The target is a DUF1828 domain-containing protein from Campylobacter bilis.

Target sequence: MFICTKKDDCIKLSDGSETLRMLSLRGLDFDSEERLKDLQAIFYDFNIQKQNDDLFIFCKENELQARQANLIQAFVSINTI

Starting binder sequence: MEKEEIYELIEEIIDKFKKSGNPTVTARVSSGTFYIYNGNSGKDVNEIRLPLKSDEDTIIFILRLILEWIDLIIRA

This is the structural model for those sequences.
């Protein structure tokens, strides 16, 4: 589910492109400017980067517990849009 | 059926935290919301609040992510 890729001290923590796909299957779309704006605000607040459908952050190994929890909370917030 | 899976996942999460012996993590259901609070760090206070009234498939998805997160916490 979560995918961790290590490079030295840096970890890329990714959702494996599943969160936005899951939301799309439930009929959540981001066509409206309001929903897109809300989504981008969540990405900004949680330092989430997006490449296509892949949602990810970079962190250190000792931050992984906190950053994974942050991603889960971000996904909960996205579901409430 | 999906309600049964939701409650089973929640019980599994709570049981794993109890067995881990981690005193800084609280996991419980209150007023239709499942939440987890980890107050171990002033900088990295983590709180997850999952309303259980929303789409059941989404709730199950998020609960499985929480199980992965718990496995990380327990190994640390």
């Amino acid at each position: 589910m979560f995918i961790c890729t290590k490079k030295d001290d840096c970890i890329k923590l990714s959702d494996g492109s599943e969160t936005l796909r899951m939301l799309s299957l439930r009929g959540l779309d981001f066509d409206s400017e309001e929903r897109l704006k809300d989504l981008q605000a969540i990405f900004y607040d949680f330092n989430i980067q997006k490449q296509n459908d892949d949602l990810f952050i970079f962190c250190k190994e000792n931050e992984l517990q906190a950053r994974q929890a942050n991603l889960i909370q971000a996904f909960v917030s996205i579901n409430t849009i | 059926m999906e309600k049964e899976e939701i409650y089973e996942l929640i019980e599994e999460i709570i049981d794993k935290f109890k067995k881990s012996g981690n005193p800084t993590v609280t996991a419980r259901v209150s007023s239709g919301t499942f939440y987890i609070y980890n107050g171990n760090s002033g900088k990295d206070v983590n709180e997850i609040r999952l309303p259980l009234k929303s789409d059941e498939d989404t709730i199950i998805f998020i609960l499985r992510l929480i199980l992965e997160w718990i496995d990380l916490i327990i190994r640390a």

Every structure and every effect on binding described here comes from computation rather than experiment.

## Mutant 1: L50F+E68D

The starting binder is the first reference. Its Leu50, in strand 3, grazes target Val76, while Glu68, in helix 2, lies against target Met1 and Phe2 and hydrogen-bonds to the Phe2 backbone. With L50F+E68D, the binder is predicted to bind less avidly, so the reference stands. Phe50 reaches Val76, and Asp68 keeps the hydrogen bond but loses its packing against Phe2. The shorter acid may be costly, though the edits are not separated.

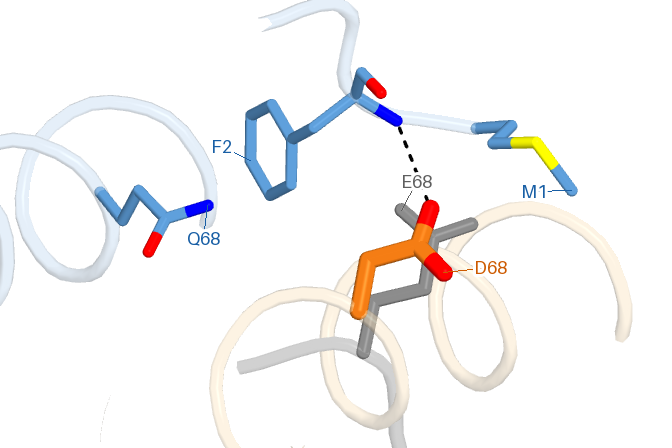
E68D beside target Met1, Phe2 and Gln68, with the old side chain gray, the new one orange and target residues blue. These views use one predicted model apiece and draw its polar contacts as dashes; a bond that most other predictions lack is treated as absent in the text.

## Mutant 2: I62A

Binder Ile62, in helix 2, rests on target Val76. The predicted effect of I62A is affinity-neutral, and it is not kept. Ala62 meets target Phe75, as do binder Thr58 and Phe61, while binder Leu50 covers Val76. Neighbors apparently compensate for the missing bulk.

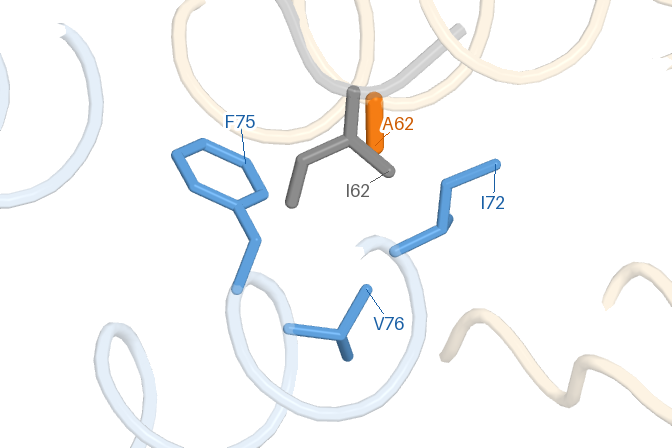
I62A with target Ile72, Phe75 and Val76.

## Mutant 3: L65N+I73S

In binder helix 2, Leu65 sits among target Met1, Phe2, Ile72 and Phe75, and Ile73 touches target Gln65. L65N+I73S is expected to be a far weaker binder and is discarded. No reliable bound arrangement emerges. Replacing two hydrophobic side chains with polar ones probably undermines the helix's nonpolar face.

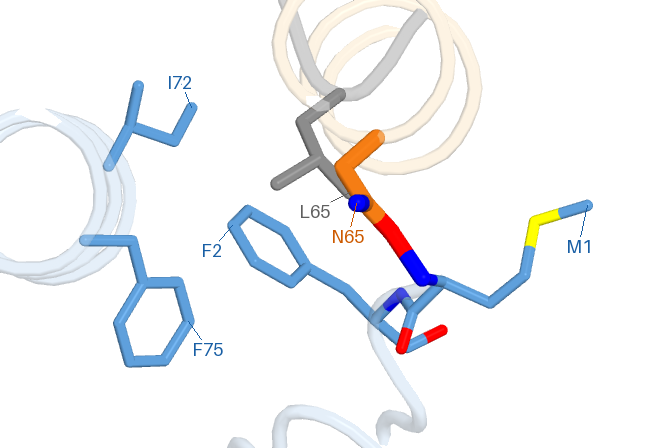
L65N with target Met1, Phe2, Ile72 and Phe75.

## Mutant 4: D44L+I48V

Binder loop residue Asp44 touches target Ala66, and Ile48, in strand 3, meets target Ile72. Modelling D44L+I48V suggests much poorer binding, and both edits are dropped. The binder's placement becomes uncertain, leaving no contacts from which to apportion the loss.

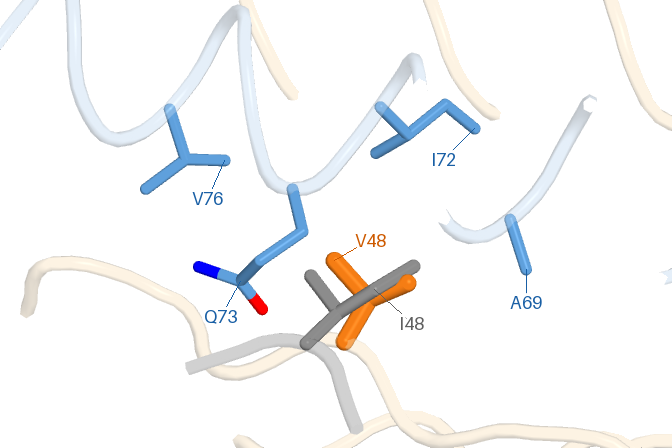
I48V with target Ala69, Ile72, Gln73 and Val76.

## Mutant 5: I66L

Binder Ile66, in helix 2, also leans on target Ile72. The sequence containing I66L is predicted to bind more loosely and is set aside. Leu66 retains the same partner, so contacts offer no explanation; the branching of the side chain may matter.

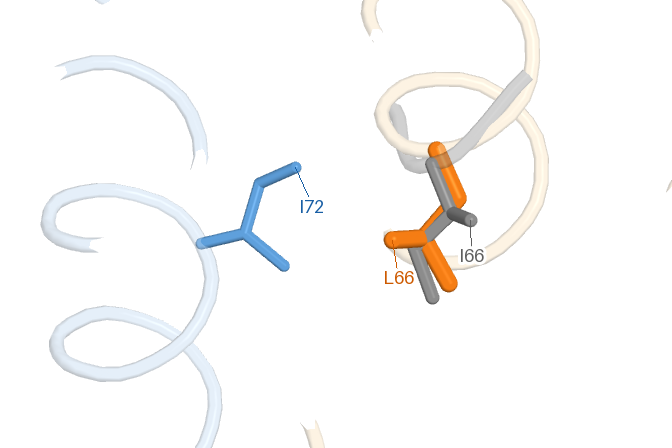
I66L with target Ile72.

## Mutant 6: N46Q+S54L

Binder Asn46, in strand 3, touches target Ala69, and loop residue Ser54 brushes target Asn79. With N46Q+S54L, the binder is expected to bind more avidly, and this becomes the reference. Gln46 spans target Ala66 and Ala69, while Leu54 settles against Asn79. Both larger side chains plausibly cover more surface, and either could account for the gain.

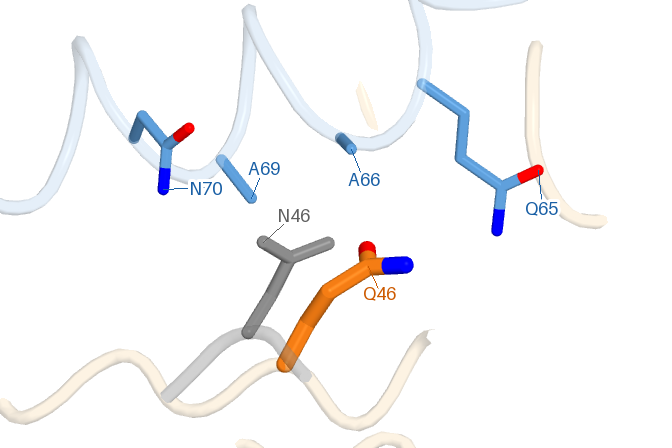
N46Q with target Gln65, Ala66, Ala69 and Asn70.

## Mutant 7: W69M

Binder Trp69, in helix 2, covers target Gln65, Gln68, Ala69 and Ile72 and hydrogen-bonds to the Gln65 backbone. W69M is computed to be affinity-reducing, so tryptophan stays. Met69 loses both interactions with Gln65, and binder Leu72 loses target Leu64. Methionine lacks the indole's breadth and its NH donor, which likely explains the decline.

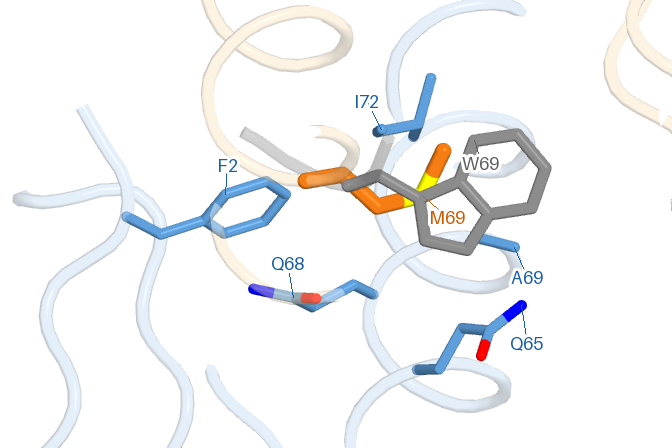
W69M with target Phe2, Gln65, Gln68, Ala69 and Ile72.

## Mutant 8: D57Y

Binder Asp57, in helix 2, scarcely reaches target Met22. D57Y is predicted to be about as effective as the reference and is not adopted. Tyr57 lies against Met22, and binder Pro51 gains target Val76. Added contact at this seemingly peripheral position appears to be worth little.

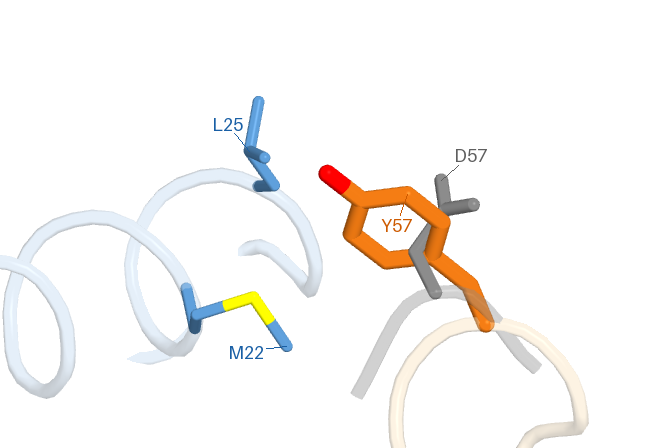
D57Y with target Met22 and Leu25.

## Mutant 9: T58A

Binder Thr58, in helix 2, presses on target Asn79. Modelling T58A suggests better binding, making it the new reference. Ala58 only skims target Met22, Arg26 and Asn79, while binder Gln46 gains a hydrogen bond to target Gln65. A small, helix-favoring residue may let the binder seat more comfortably.

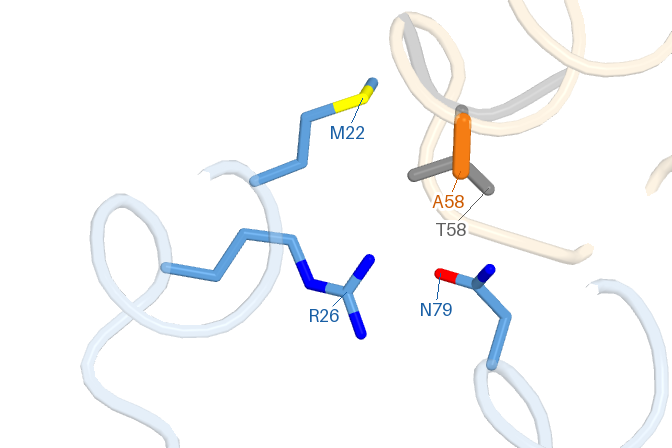
T58A with target Met22, Arg26 and Asn79.

## Mutant 10: D55H+F61Y

Binder loop residue Asp55 forms a salt bridge with target Arg26, and Phe61, in helix 2, contacts target Glu18 and Met22. The sequence containing D55H+F61Y is predicted to bind more tightly and takes over as the reference. His55 stays against Arg26 without the salt bridge, and Tyr61 adds packing and a hydrogen bond to target Thr19. Binder Gln46 loses its hydrogen bond. The tyrosine hydroxyl is a plausible source of the gain, but neither edit is tested alone.

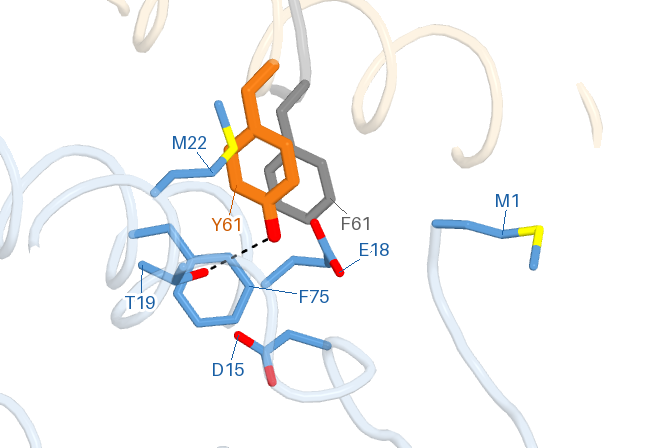
F61Y with target Met1, Asp15, Glu18, Thr19, Met22 and Phe75.

## Mutant 11: I62L+E68W

Binder Ile62 contacts target Val76, while Glu68 touches target Met1 and Phe2 and bonds to the latter's backbone. With I62L+E68W, the binder is predicted to bind far less avidly, and the reference is retained. Leu62 adds target Phe75, and Trp68 keeps both neighbors but forfeits the hydrogen bond. Losing the carboxylate as an acceptor may contribute.

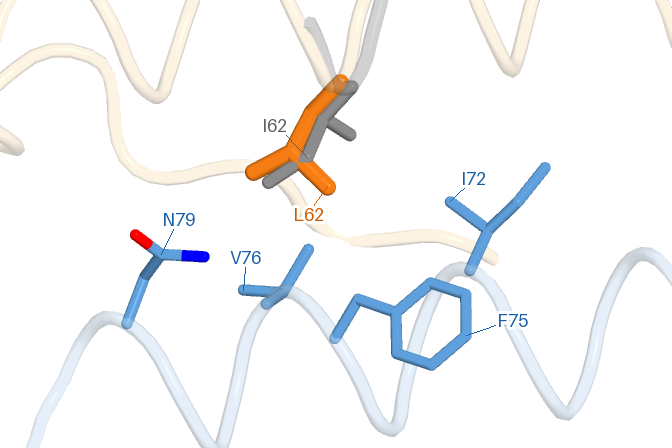
I62L with target Ile72, Phe75, Val76 and Asn79.

## Mutant 12: H55Q+L72H

Binder His55 touches target Arg26, and Leu72, in helix 2, fits against target Leu64, Gln65 and Gln68. The prediction for H55Q+L72H is strongly affinity-reducing, so neither edit is kept. Gln55 still meets Arg26, but His72 leaves Leu64 and only grazes the two glutamines. Lost hydrophobic packing at position 72 is the likelier cause.

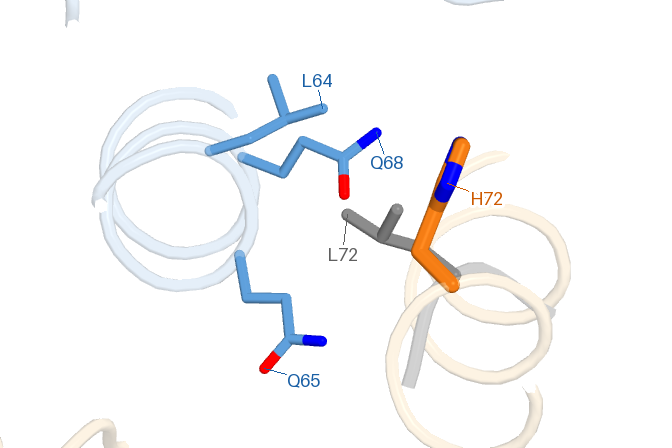
L72H with target Leu64, Gln65 and Gln68.

## Mutant 13: I62R+L72Q

Binder Ile62 sits on target Val76, and Leu72 on target Leu64, Gln65 and Gln68. I62R+L72Q is expected to be a much weaker binder and is rejected. The model finds no dependable complex. A charge and an amide probably suit these largely nonpolar sites poorly, though their separate costs are unknown.

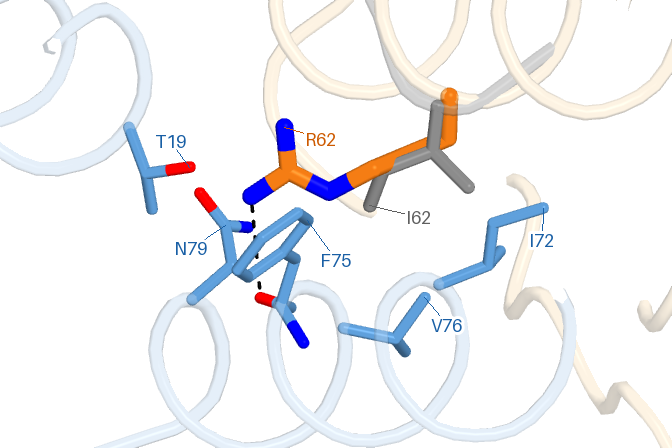
I62R with target Thr19, Ile72, Phe75, Val76 and Asn79.

## Mutant 14: I48V

Binder Ile48 now contacts target Ala69 and Ile72. Modelling I48V alone suggests poorer binding, so isoleucine remains. Val48 keeps both partners but, one carbon smaller, presumably fills the space less well. The milder loss hints that D44L also contributed in mutant 4, although the reference has since changed.

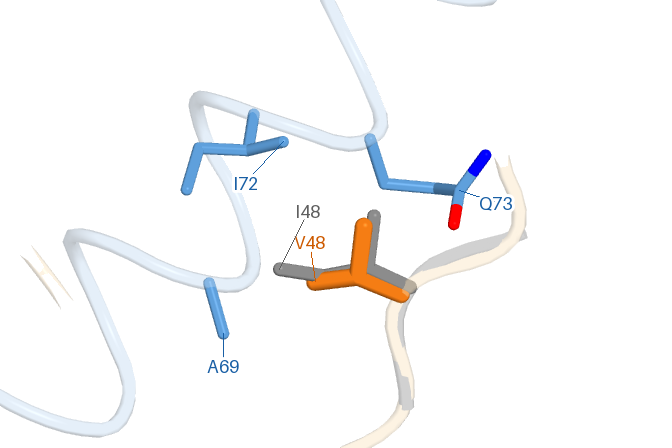
I48V with target Ala69, Ile72 and Gln73.

## Mutant 15: M1S

The binder's own Met1, at its N-terminus, has no lasting contact with the target. The sequence containing M1S is predicted to bind more tightly and becomes the reference. Ser1 likewise makes no steady contact, though binder Trp69 regains packing against target Gln65. The contacts do not explain how this edit helps.

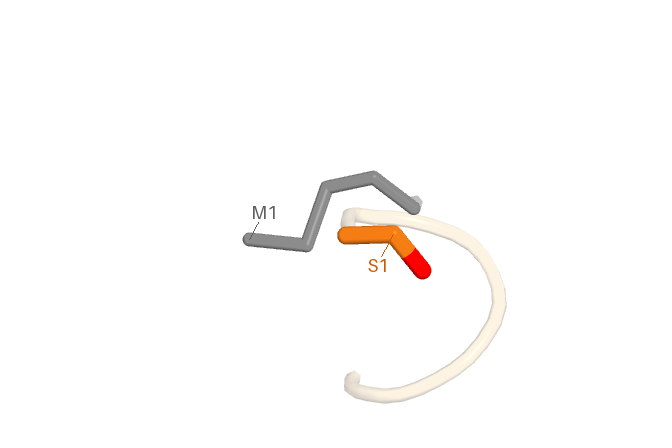
M1S, with no target residue close enough to be drawn.

## Mutant 16: I62L

Binder Ile62 still rests on target Val76. With I62L alone, the binder is expected to bind much as before, and the reference is unchanged. Leu62 touches target Phe75 and Val76, while binder Ala58 loses target Asn79. This tolerance points to E68W as the main liability in mutant 11.

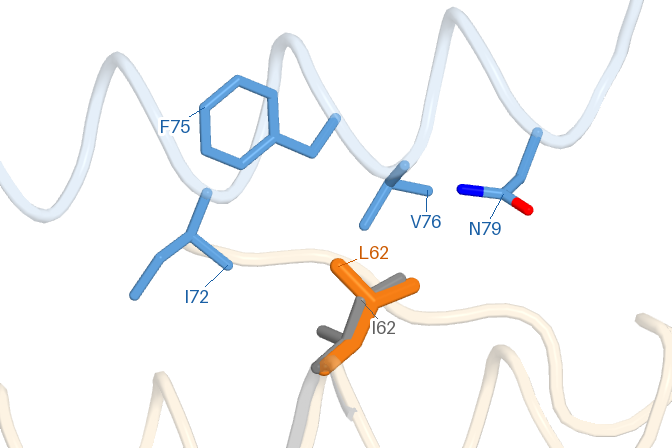
I62L with target Ile72, Phe75, Val76 and Asn79.

## Mutant 17: S30A+I48V

Binder Ser30, in strand 1, has no persistent target contact, whereas Ile48 meets target Ala69 and Ile72. S30A+I48V is computed to be affinity-reducing and is not kept. Ala30 gains no partner, Val48 keeps both, and binder Leu72 loses target Gln68. The result matches I48V alone, implicating the valine.

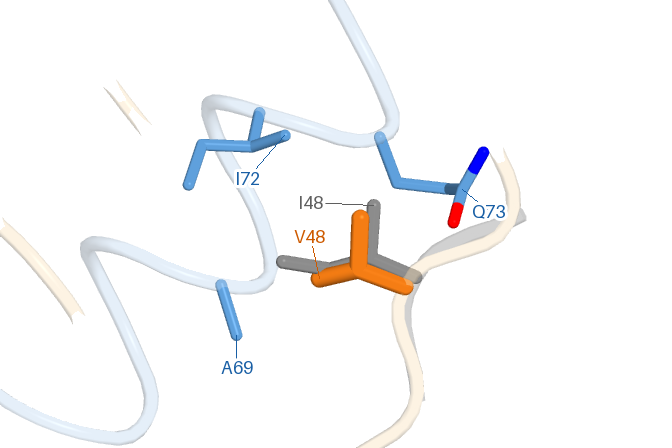
I48V with target Ala69, Ile72 and Gln73.

## What the target wants

The best design is mutant 15, which carries M1S+N46Q+S54L+D55H+T58A+F61Y and is predicted to bind far better than the starting binder, with a confidently modelled interface.

Final binder sequence: SEKEEIYELIEEIIDKFKKSGNPTVTARVSSGTFYIYNGNSGKDVQEIRLPLKLHEDAIIYILRLILEWIDLIIRA

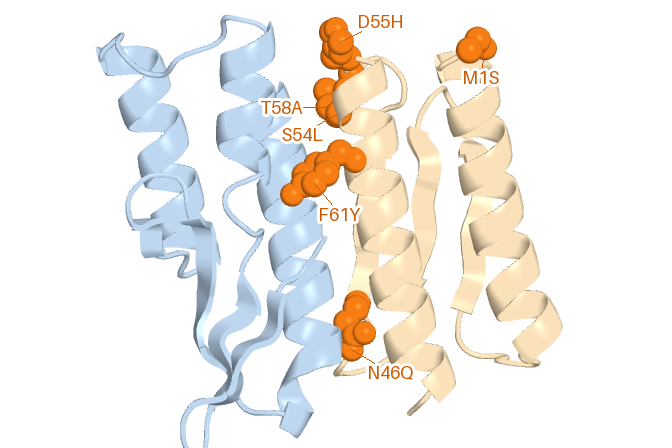
The final complex, with the target pale blue, the binder pale orange and side chains that differ from the start as orange spheres.

The predictions favor a hydrophobic face on binder helix 2, supported by strand 3. Leu65 occupies the patch formed by target Met1, Phe2, Ile72 and Phe75, and Leu72 covers target Leu64. Isoleucine is preferred to valine at binder position 48 and to leucine at 66, both against target Ile72. Position 62 is more forgiving, accepting alanine or leucine.

Polar anchors accompany this packing: binder Glu68 bonds to the backbone of target Phe2, Trp69 to that of Gln65, and Tyr61 to Thr19. Small alanine is favored at binder position 58. Gln46 with Leu54, and His55 with Tyr61, are supported only as pairs, and the salt bridge to target Arg26 appears dispensable.

The predictions argue against shrinking binder Ile48 or Trp69 and, on evidence from paired edits, against replacing Glu68 or putting polar residues on the hydrophobic face at positions 62, 65, 72 and 73.